The target is a bacterial DNA alkylation repair protein.

Target sequence: MQLEEVMQQLEKYGTEQNRKTFKNHGAKEPLFGVSFANLKLLKKKIKKNHDLANSLWETKNMDAMTLATMILDPKKLTSEQLNRWVQQVDYY

Starting minibinder sequence: PSDEELKAKFEQILQLMKILASYLGPEALEIFESYAEQAKMVFEAQVEQGEGEKILKVIKKAMKEFARKLKKFFKKDDPEAKKLFEEVMKELQ

In silico complex, binder last:
Amino acid sequence: MQLEEVMQQLEKYGTEQNRKTFKNHGAKEPLFGVSFANLKLLKKKIKKNHDLANSLWETKNMDAMTLATMILDPKKLTSEQLNRWVQQVDYY
Amino acid sequence: PSDEELKAKFEQILQLMKILASYLGPEALEIFESYAEQAKMVFEAQVEQGEGEKILKVIKKAMKEFARKLKKFFKKDDPEAKKLFEEVMKELQ
Repeated sequence: MQLEEVMQQLEKYGTEQNRKTFKNHGAKEPLFGVSFANLKLLKKKIKKNHDLANSLWETKNMDAMTLATMILDPKKLTSEQLNRWVQQVDYY
Repeated sequence: PSDEELKAKFEQILQLMKILASYLGPEALEIFESYAEQAKMVFEAQVEQGEGEKILKVIKKAMKEFARKLKKFFKKDDPEAKKLFEEVMKELQ
């Protein structure tokens, strides 16, 4: 699956009920509100795809970033890449 | 190592880093808490898939780099900060 297809599936799975719940727990926009069960369905189709994981994380969509953590390849992930994914302290 | 042992190791590292960040002040603590939340997302997702040992190795290396950047919050001649930092670095090895 390509990034555009995955983003369309994430949007399709999103619900307003989940958006409210996730925002109450600190999730930020952009956000579709995709349940963990539906993320698992997408993960089963995608399996491991490190390039797609990077693309998903770079969208900054909270559902896409969660999916990225599930489909990344830990053999290909570097500490530098992980630190780009998580917030950096460089400007502080 | 079991999933339980990997989780305990990860939490031990987070606790030591939190003690250091808390000592350094509220700005350092806020930056650490945001970092820790995202690192935990990656760790838990990969442990669930049986990749906990591999991902913890990458996270530990990334956390060494992060901990070194917290040194910008150190005051000149602060032996307590140095002590806490060395404890964190030991646990990351």

All structures and binding effects described here are computed, not measured.

The first variant makes the mutation E37K in binder helix 2, where E37 has no lasting contact with the target. The predicted binding verdict for E37K is improvement. K37 makes no lasting contact either, so the contacts do not explain the gain. This variant becomes the baseline, the design on which further mutations are made.

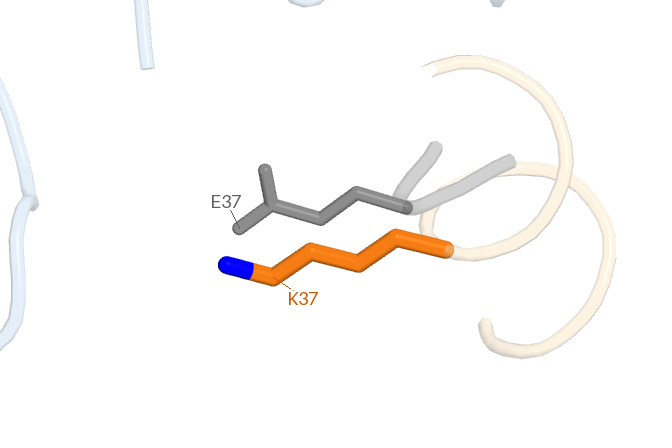
E37K is shown with the old side chain in gray and the new in orange; target residues, blue in these close-ups, are too distant to be drawn here. Each close-up shows one of several predicted models, with close polar atoms joined by dashes; the text goes by what most predictions agree on, which may be fewer bonds.

A39L enlarges a helix 2 alanine that only grazes target V86. With A39L in place, the binder is predicted to outperform the baseline. L39 rests against target L82, and binder V42 gains contact with target T69, while binder Q38 and I59 lose their packing against target V89 and L82, respectively. Leucine probably fills hydrophobic space that alanine cannot reach. A39L joins the baseline.

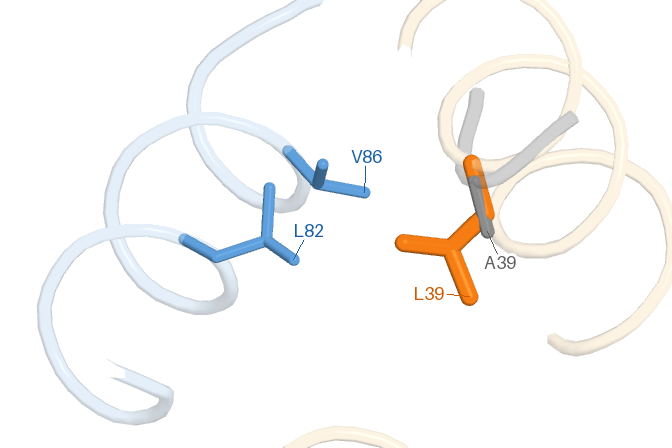
A39L is shown with target L82 and V86.

K54E reverses the charge of a helix 3 residue lying against target P74 and K75. Predicted affinity for K54E is essentially unaltered. E54 keeps both neighbors, while binder Q38 regains target V89 and binder V42 loses target T69. An acid beside a lysine might seem attractive, but no salt bridge appears. The baseline keeps K54.

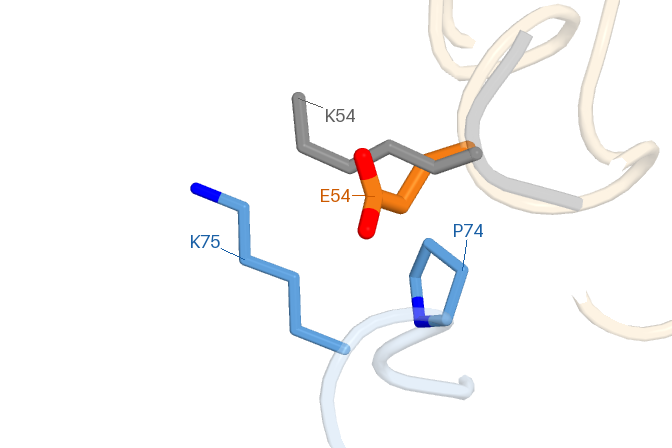
K54E is shown with target P74 and K75.

Y35F + K37R + E48H alters helix 2. Binder Y35 hydrogen-bonds to target N83 and packs against N83 and V86, binder K37 brushes target Y91, and binder E48 forms a salt bridge with target K40. The computed verdict on this variant is greatly reduced binding.

F35 retains target V86 but lacks the hydroxyl for the hydrogen bond. H48 meets target F36 in place of the salt bridge, and R37 has no stable partner. Binder A62 also loses its backbone hydrogen bond to target N83, although binder Q49 gains one to the backbone of target M70. The lost polar interactions are a plausible cause, but no single mutation can be blamed. None is kept.

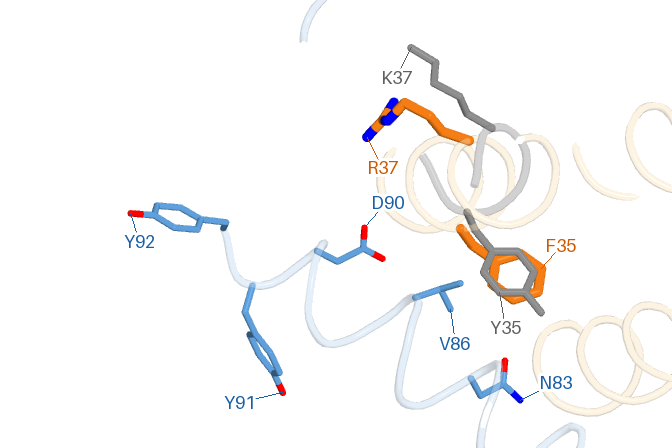
Y35F and K37R are shown with target N83, V86, D90, Y91 and Y92.

V58F places an aromatic ring in helix 3, where valine sits against target L77 and T78. For the modelled complex, V58F is a strongly affinity-reducing change. No reliable binding arrangement emerges, so new contacts cannot be assigned. The likely explanation is that the space fits a compact side chain and cannot admit a ring. V58 stays.

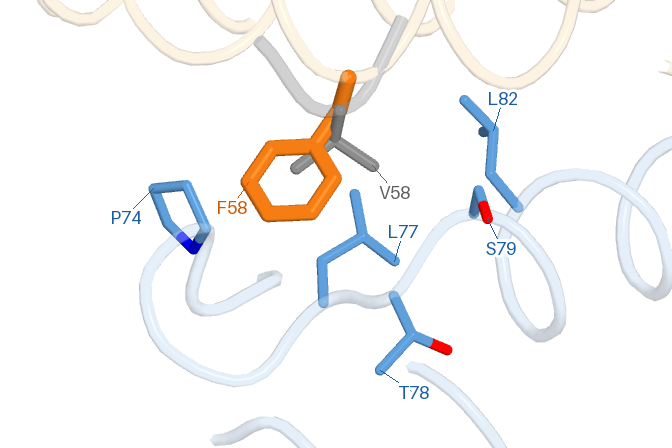
V58F is shown with target P74, L77, T78, S79 and L82.

E65T shortens a helix 3 residue that hydrogen-bonds to target S79 and N83. Evaluated for its effect on binding, E65T is predicted to be neutral. T65 only just reaches target N83, and binder V42 loses contact with target T69. The glutamate's hydrogen bonds may bring little net benefit, as is common when water can satisfy the same groups. The baseline is unchanged.

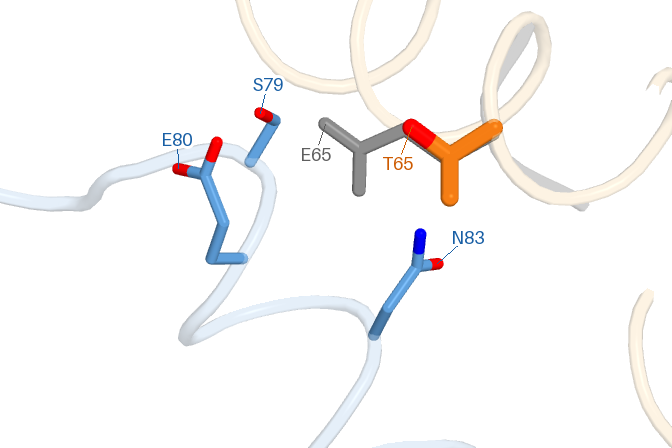
E65T is shown with target S79, E80 and N83.

Y35D + K61R + K69R replaces the helix 2 tyrosine that engages target N83 and V86, along with helix 3 lysines that skim target S79 and Q87, respectively. The predicted verdict is that binding is much worsened. None of the new residues holds a target contact, the binder shifts position, and binder A45 leaves target M70. Losing both the ring and the hydroxyl of Y35 is a plausible cause, though the arginines may contribute. The variant is set aside.

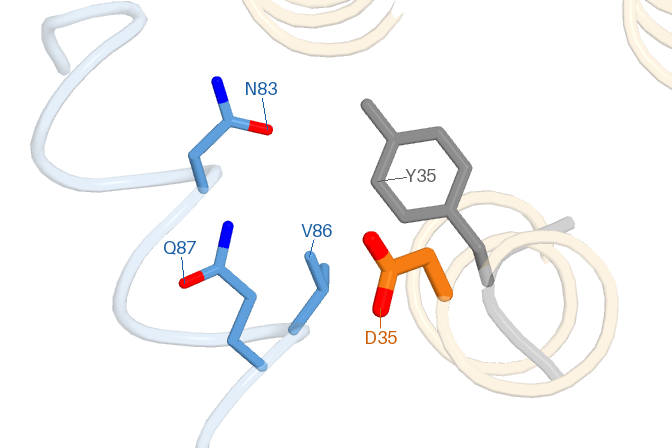
Y35D is shown with target N83, V86 and Q87.

Q49N removes a methylene from a helix 2 glutamine that hydrogen-bonds to target K43 and lies against it. If Q49N is made, the baseline is expected to be outperformed. N49 keeps the hydrogen bond to target K43 and adds one to the backbone of target M70. The shorter, less flexible side chain probably holds its amide where it can serve both partners. Q49N is carried forward.

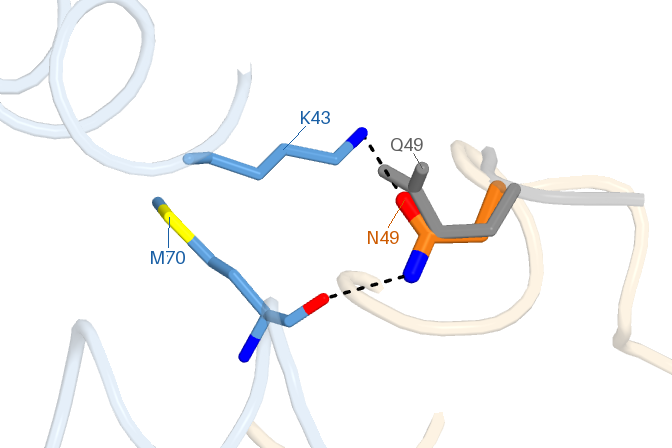
Q49N is shown with target K43 and M70.

Q15K adds a positive charge in helix 1, at a position with no persistent target contact. The affinity of the Q15K variant is predicted to be about the same. K15 also stays out of contact, consistent with a site away from the interface. The baseline retains Q15.

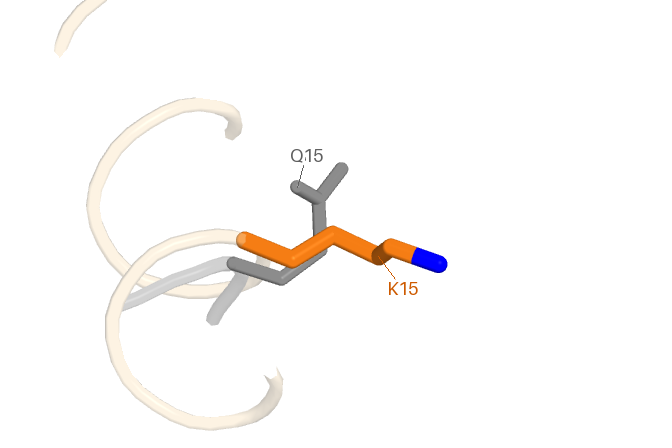
Q15K is shown with no target residue near enough to draw.

K54M removes the charge from the helix 3 lysine, which touches target P74 and K75 and sits close to the positive charge of the latter. The verdict on K54M is unchanged predicted binding. M54 preserves the packing without the like-charge pairing, which suggests that the repulsion costs little. The mutation is not adopted.

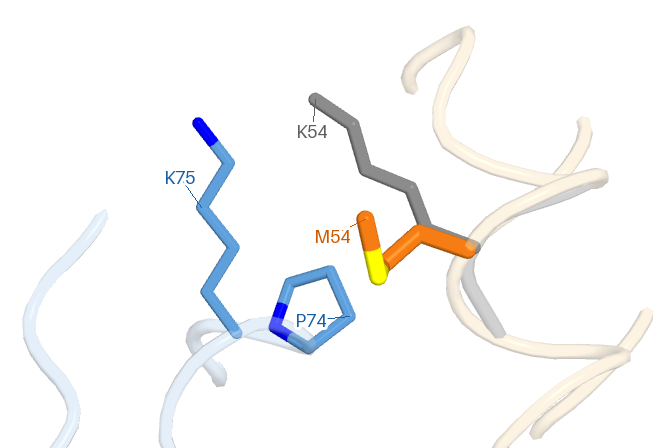
K54M is shown with target P74 and K75.

Q46W replaces a helix 2 glutamine that hydrogen-bonds to the backbone of target T69 and leans on target L72. In the complex, Q46W is predicted to reduce affinity sharply. The binder can no longer be placed on the target with confidence. Tryptophan is probably too bulky for this site and unable to reproduce the amide's hydrogen bond. Q46 stays.

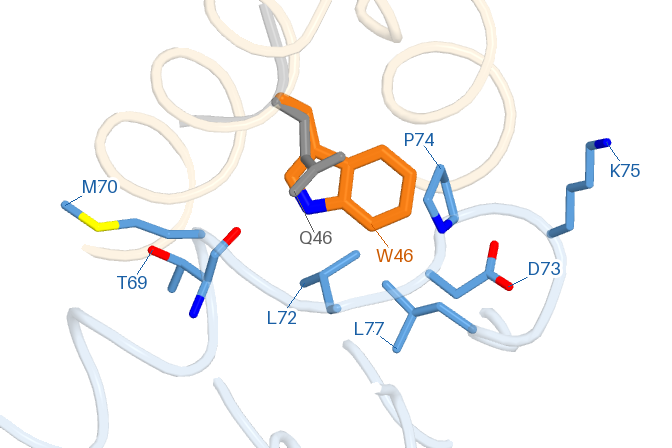
Q46W is laid onto the baseline pose, with target T69, M70, L72, P74 and L77 among the residues drawn.

L39M puts a longer, more flexible hydrophobic side chain in helix 2, where leucine contacts target L82. When L39M is evaluated for binding, the computed call is neutral. M39 reaches both target L82 and V86, while binder M41 loses contact with target W57. Either side chain seems adequate to cover this nonpolar patch, and the baseline keeps L39.

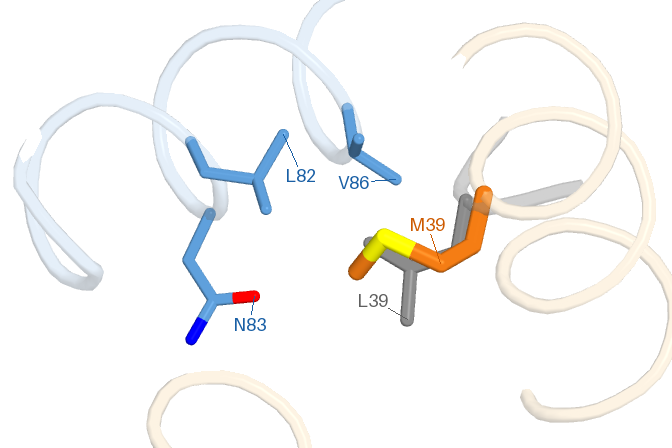
L39M is shown with target L82, N83 and V86.

V58S + A62N + F66W alters helix 3. Binder V58 contacts target L77 and T78. Binder A62 nestles against target S79 and L82 and makes a backbone hydrogen bond to target N83, which binder F66 lightly touches. The binding verdict is a large predicted loss, with no dependable docked structure. Serine may give up nonpolar packing, and asparagine or tryptophan may crowd a close approach to the target, but these effects cannot be separated. The baseline stands.

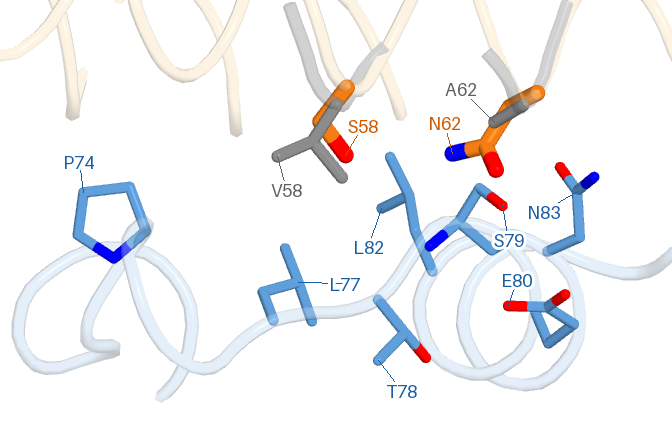
A62N and V58S are laid onto the baseline pose, with target L77, T78, S79, L82 and N83 among the residues drawn.

Q46I substitutes a branched hydrocarbon for the helix 2 glutamine that engages target L72 and the backbone of target T69. If Q46I is made, the baseline is predicted to be much the better binder. I46 still touches target L72, but its side chain cannot hydrogen-bond. Binder M41 loses target W57 and T69, and binder A45 also loses target T69. Together with Q46W, this suggests that hydrophobic contact cannot replace a slender side chain that bonds to the target backbone. Q46 is retained.

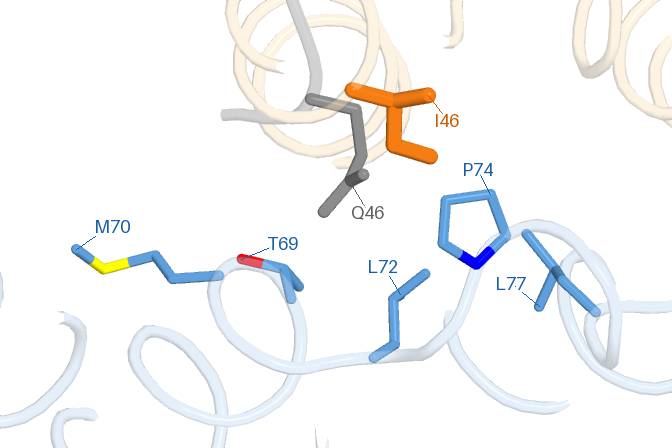
Q46I is shown with target T69, M70, L72, P74 and L77.

A45T enlarges a helix 2 alanine lying against target T69 and M70. Predicted affinity for A45T is compromised. T45 touches target K43 and M70, and binder Q46 loses its hydrogen bond to target T69. Binder M41 trades target W57 and T69 for F36, while binder V58 gains target L82. The branched side chain probably nudges helix 2 out of its close fit, disturbing its neighbors. A45 stays.

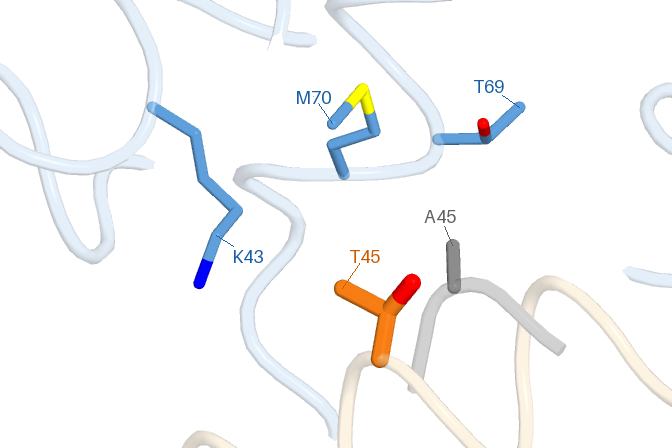
A45T is shown with target K43, T69 and M70.

Y35I + L39R + M41F changes helix 2, where binder Y35 engages target N83 and V86, binder L39 covers target L82, and binder M41 meets target W57 and T69. For the modelled complex, this variant is a strongly affinity-reducing change. Its placement on the target is too uncertain to read contacts from. A charge against target L82, the missing tyrosine hydrogen bond and a rigid ring at binder position 41 could each contribute. None of these mutations is kept.

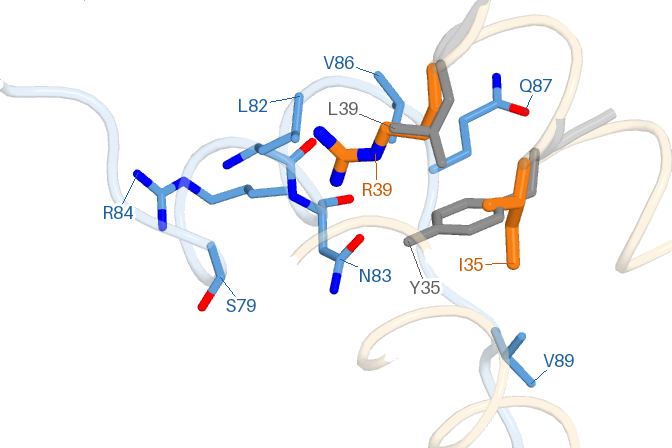
Y35I and L39R are laid onto the baseline pose, with target L82, N83, V86 and Q87 among the residues drawn.

Q15K + Q38G + I59V spans three binder helices. Q15 in helix 1 has no lasting target contact, Q38 in helix 2 rests on target V86, and I59 in helix 3 grazes target L82. Evaluated for binding, the combination is predicted to be favorable.

K15 remains out of contact, and G38 and V59 only brush target V86 and L82, respectively. Binder M41 loses target W57, and binder A45 loses target T69. These contacts do not account for the gain. Since Q15K alone is predicted to be neutral, the smaller side chains may ease the fit, but neither is tested separately. All three mutations enter the baseline.

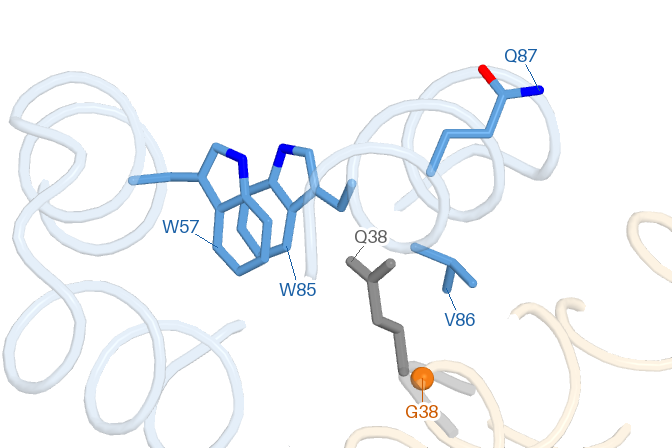
Q38G is shown with target W57, W85, V86 and Q87.

K54L replaces the helix 3 lysine that lies against target P74 and K75, near the positive charges of target K48 and K75. The predicted binding verdict is that K54L holds steady. L54 keeps the same packing partners, while binder I55 loses target P74 and binder V58 loses target T78. As with glutamate and methionine, removing the positive charge brings no evident benefit. K54 remains.

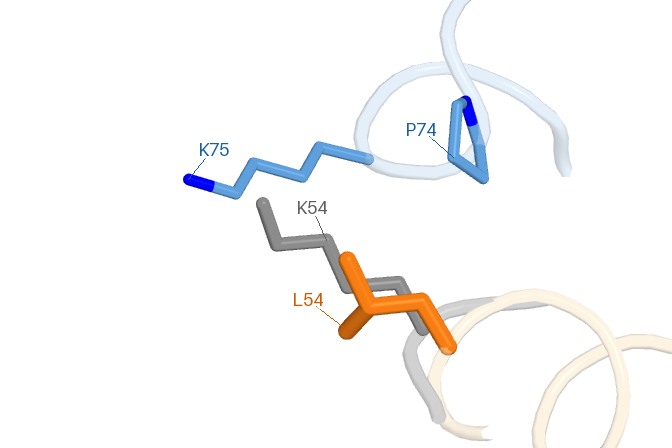
K54L is shown with target P74 and K75.

The best design overall carries Q15K + E37K + Q38G + A39L + Q49N + I59V. It is predicted to bind far better than the starting design, and its interface is modelled with confidence.

Final sequence: PSDEELKAKFEQILKLMKILASYLGPEALEIFESYAKGLKMVFEAQVENGEGEKILKVVKKAMKEFARKLKKFFKKDDPEAKKLFEEVMKELQ

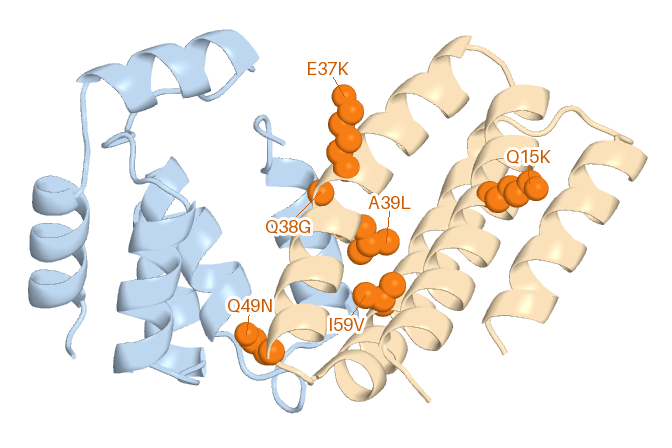
The final complex is shown with the target in pale blue, the binder in pale orange and the side chains that differ from the start as orange spheres.

Against this target, the predictions favor a close-fitting nonpolar surface on binder helices 2 and 3. Position 39 suits leucine or methionine against target L82, alongside binder M41 on target T66 and T69 and binder V42 on target T69 and L82. Compact residues are favored at binder A45, against target M70, and binder V58, against target L77 and T78. Binder A62, against target S79 and L82, probably should stay small too, although it is changed only in combination.

The predictions also favor well-placed amides: binder Q46 bonding to the backbone of target T69, and binder N49 bridging target K43 and the backbone of M70. Binder Y35, on target N83 and V86, and binder E48, paired with target K40, appear worth keeping, though that evidence also comes from combined mutations. The salt bridge from binder E51 to target K48 is present but untested.

Binder position 54 tolerates charged and nonpolar side chains, and position 65 accepts threonine. Binder K37 and the combination of K15, G38 and V59 are favored for reasons the contacts do not reveal. The clearest changes to avoid, according to the predictions, are added bulk at binder positions 45 and 58 and a hydrophobic replacement for binder Q46.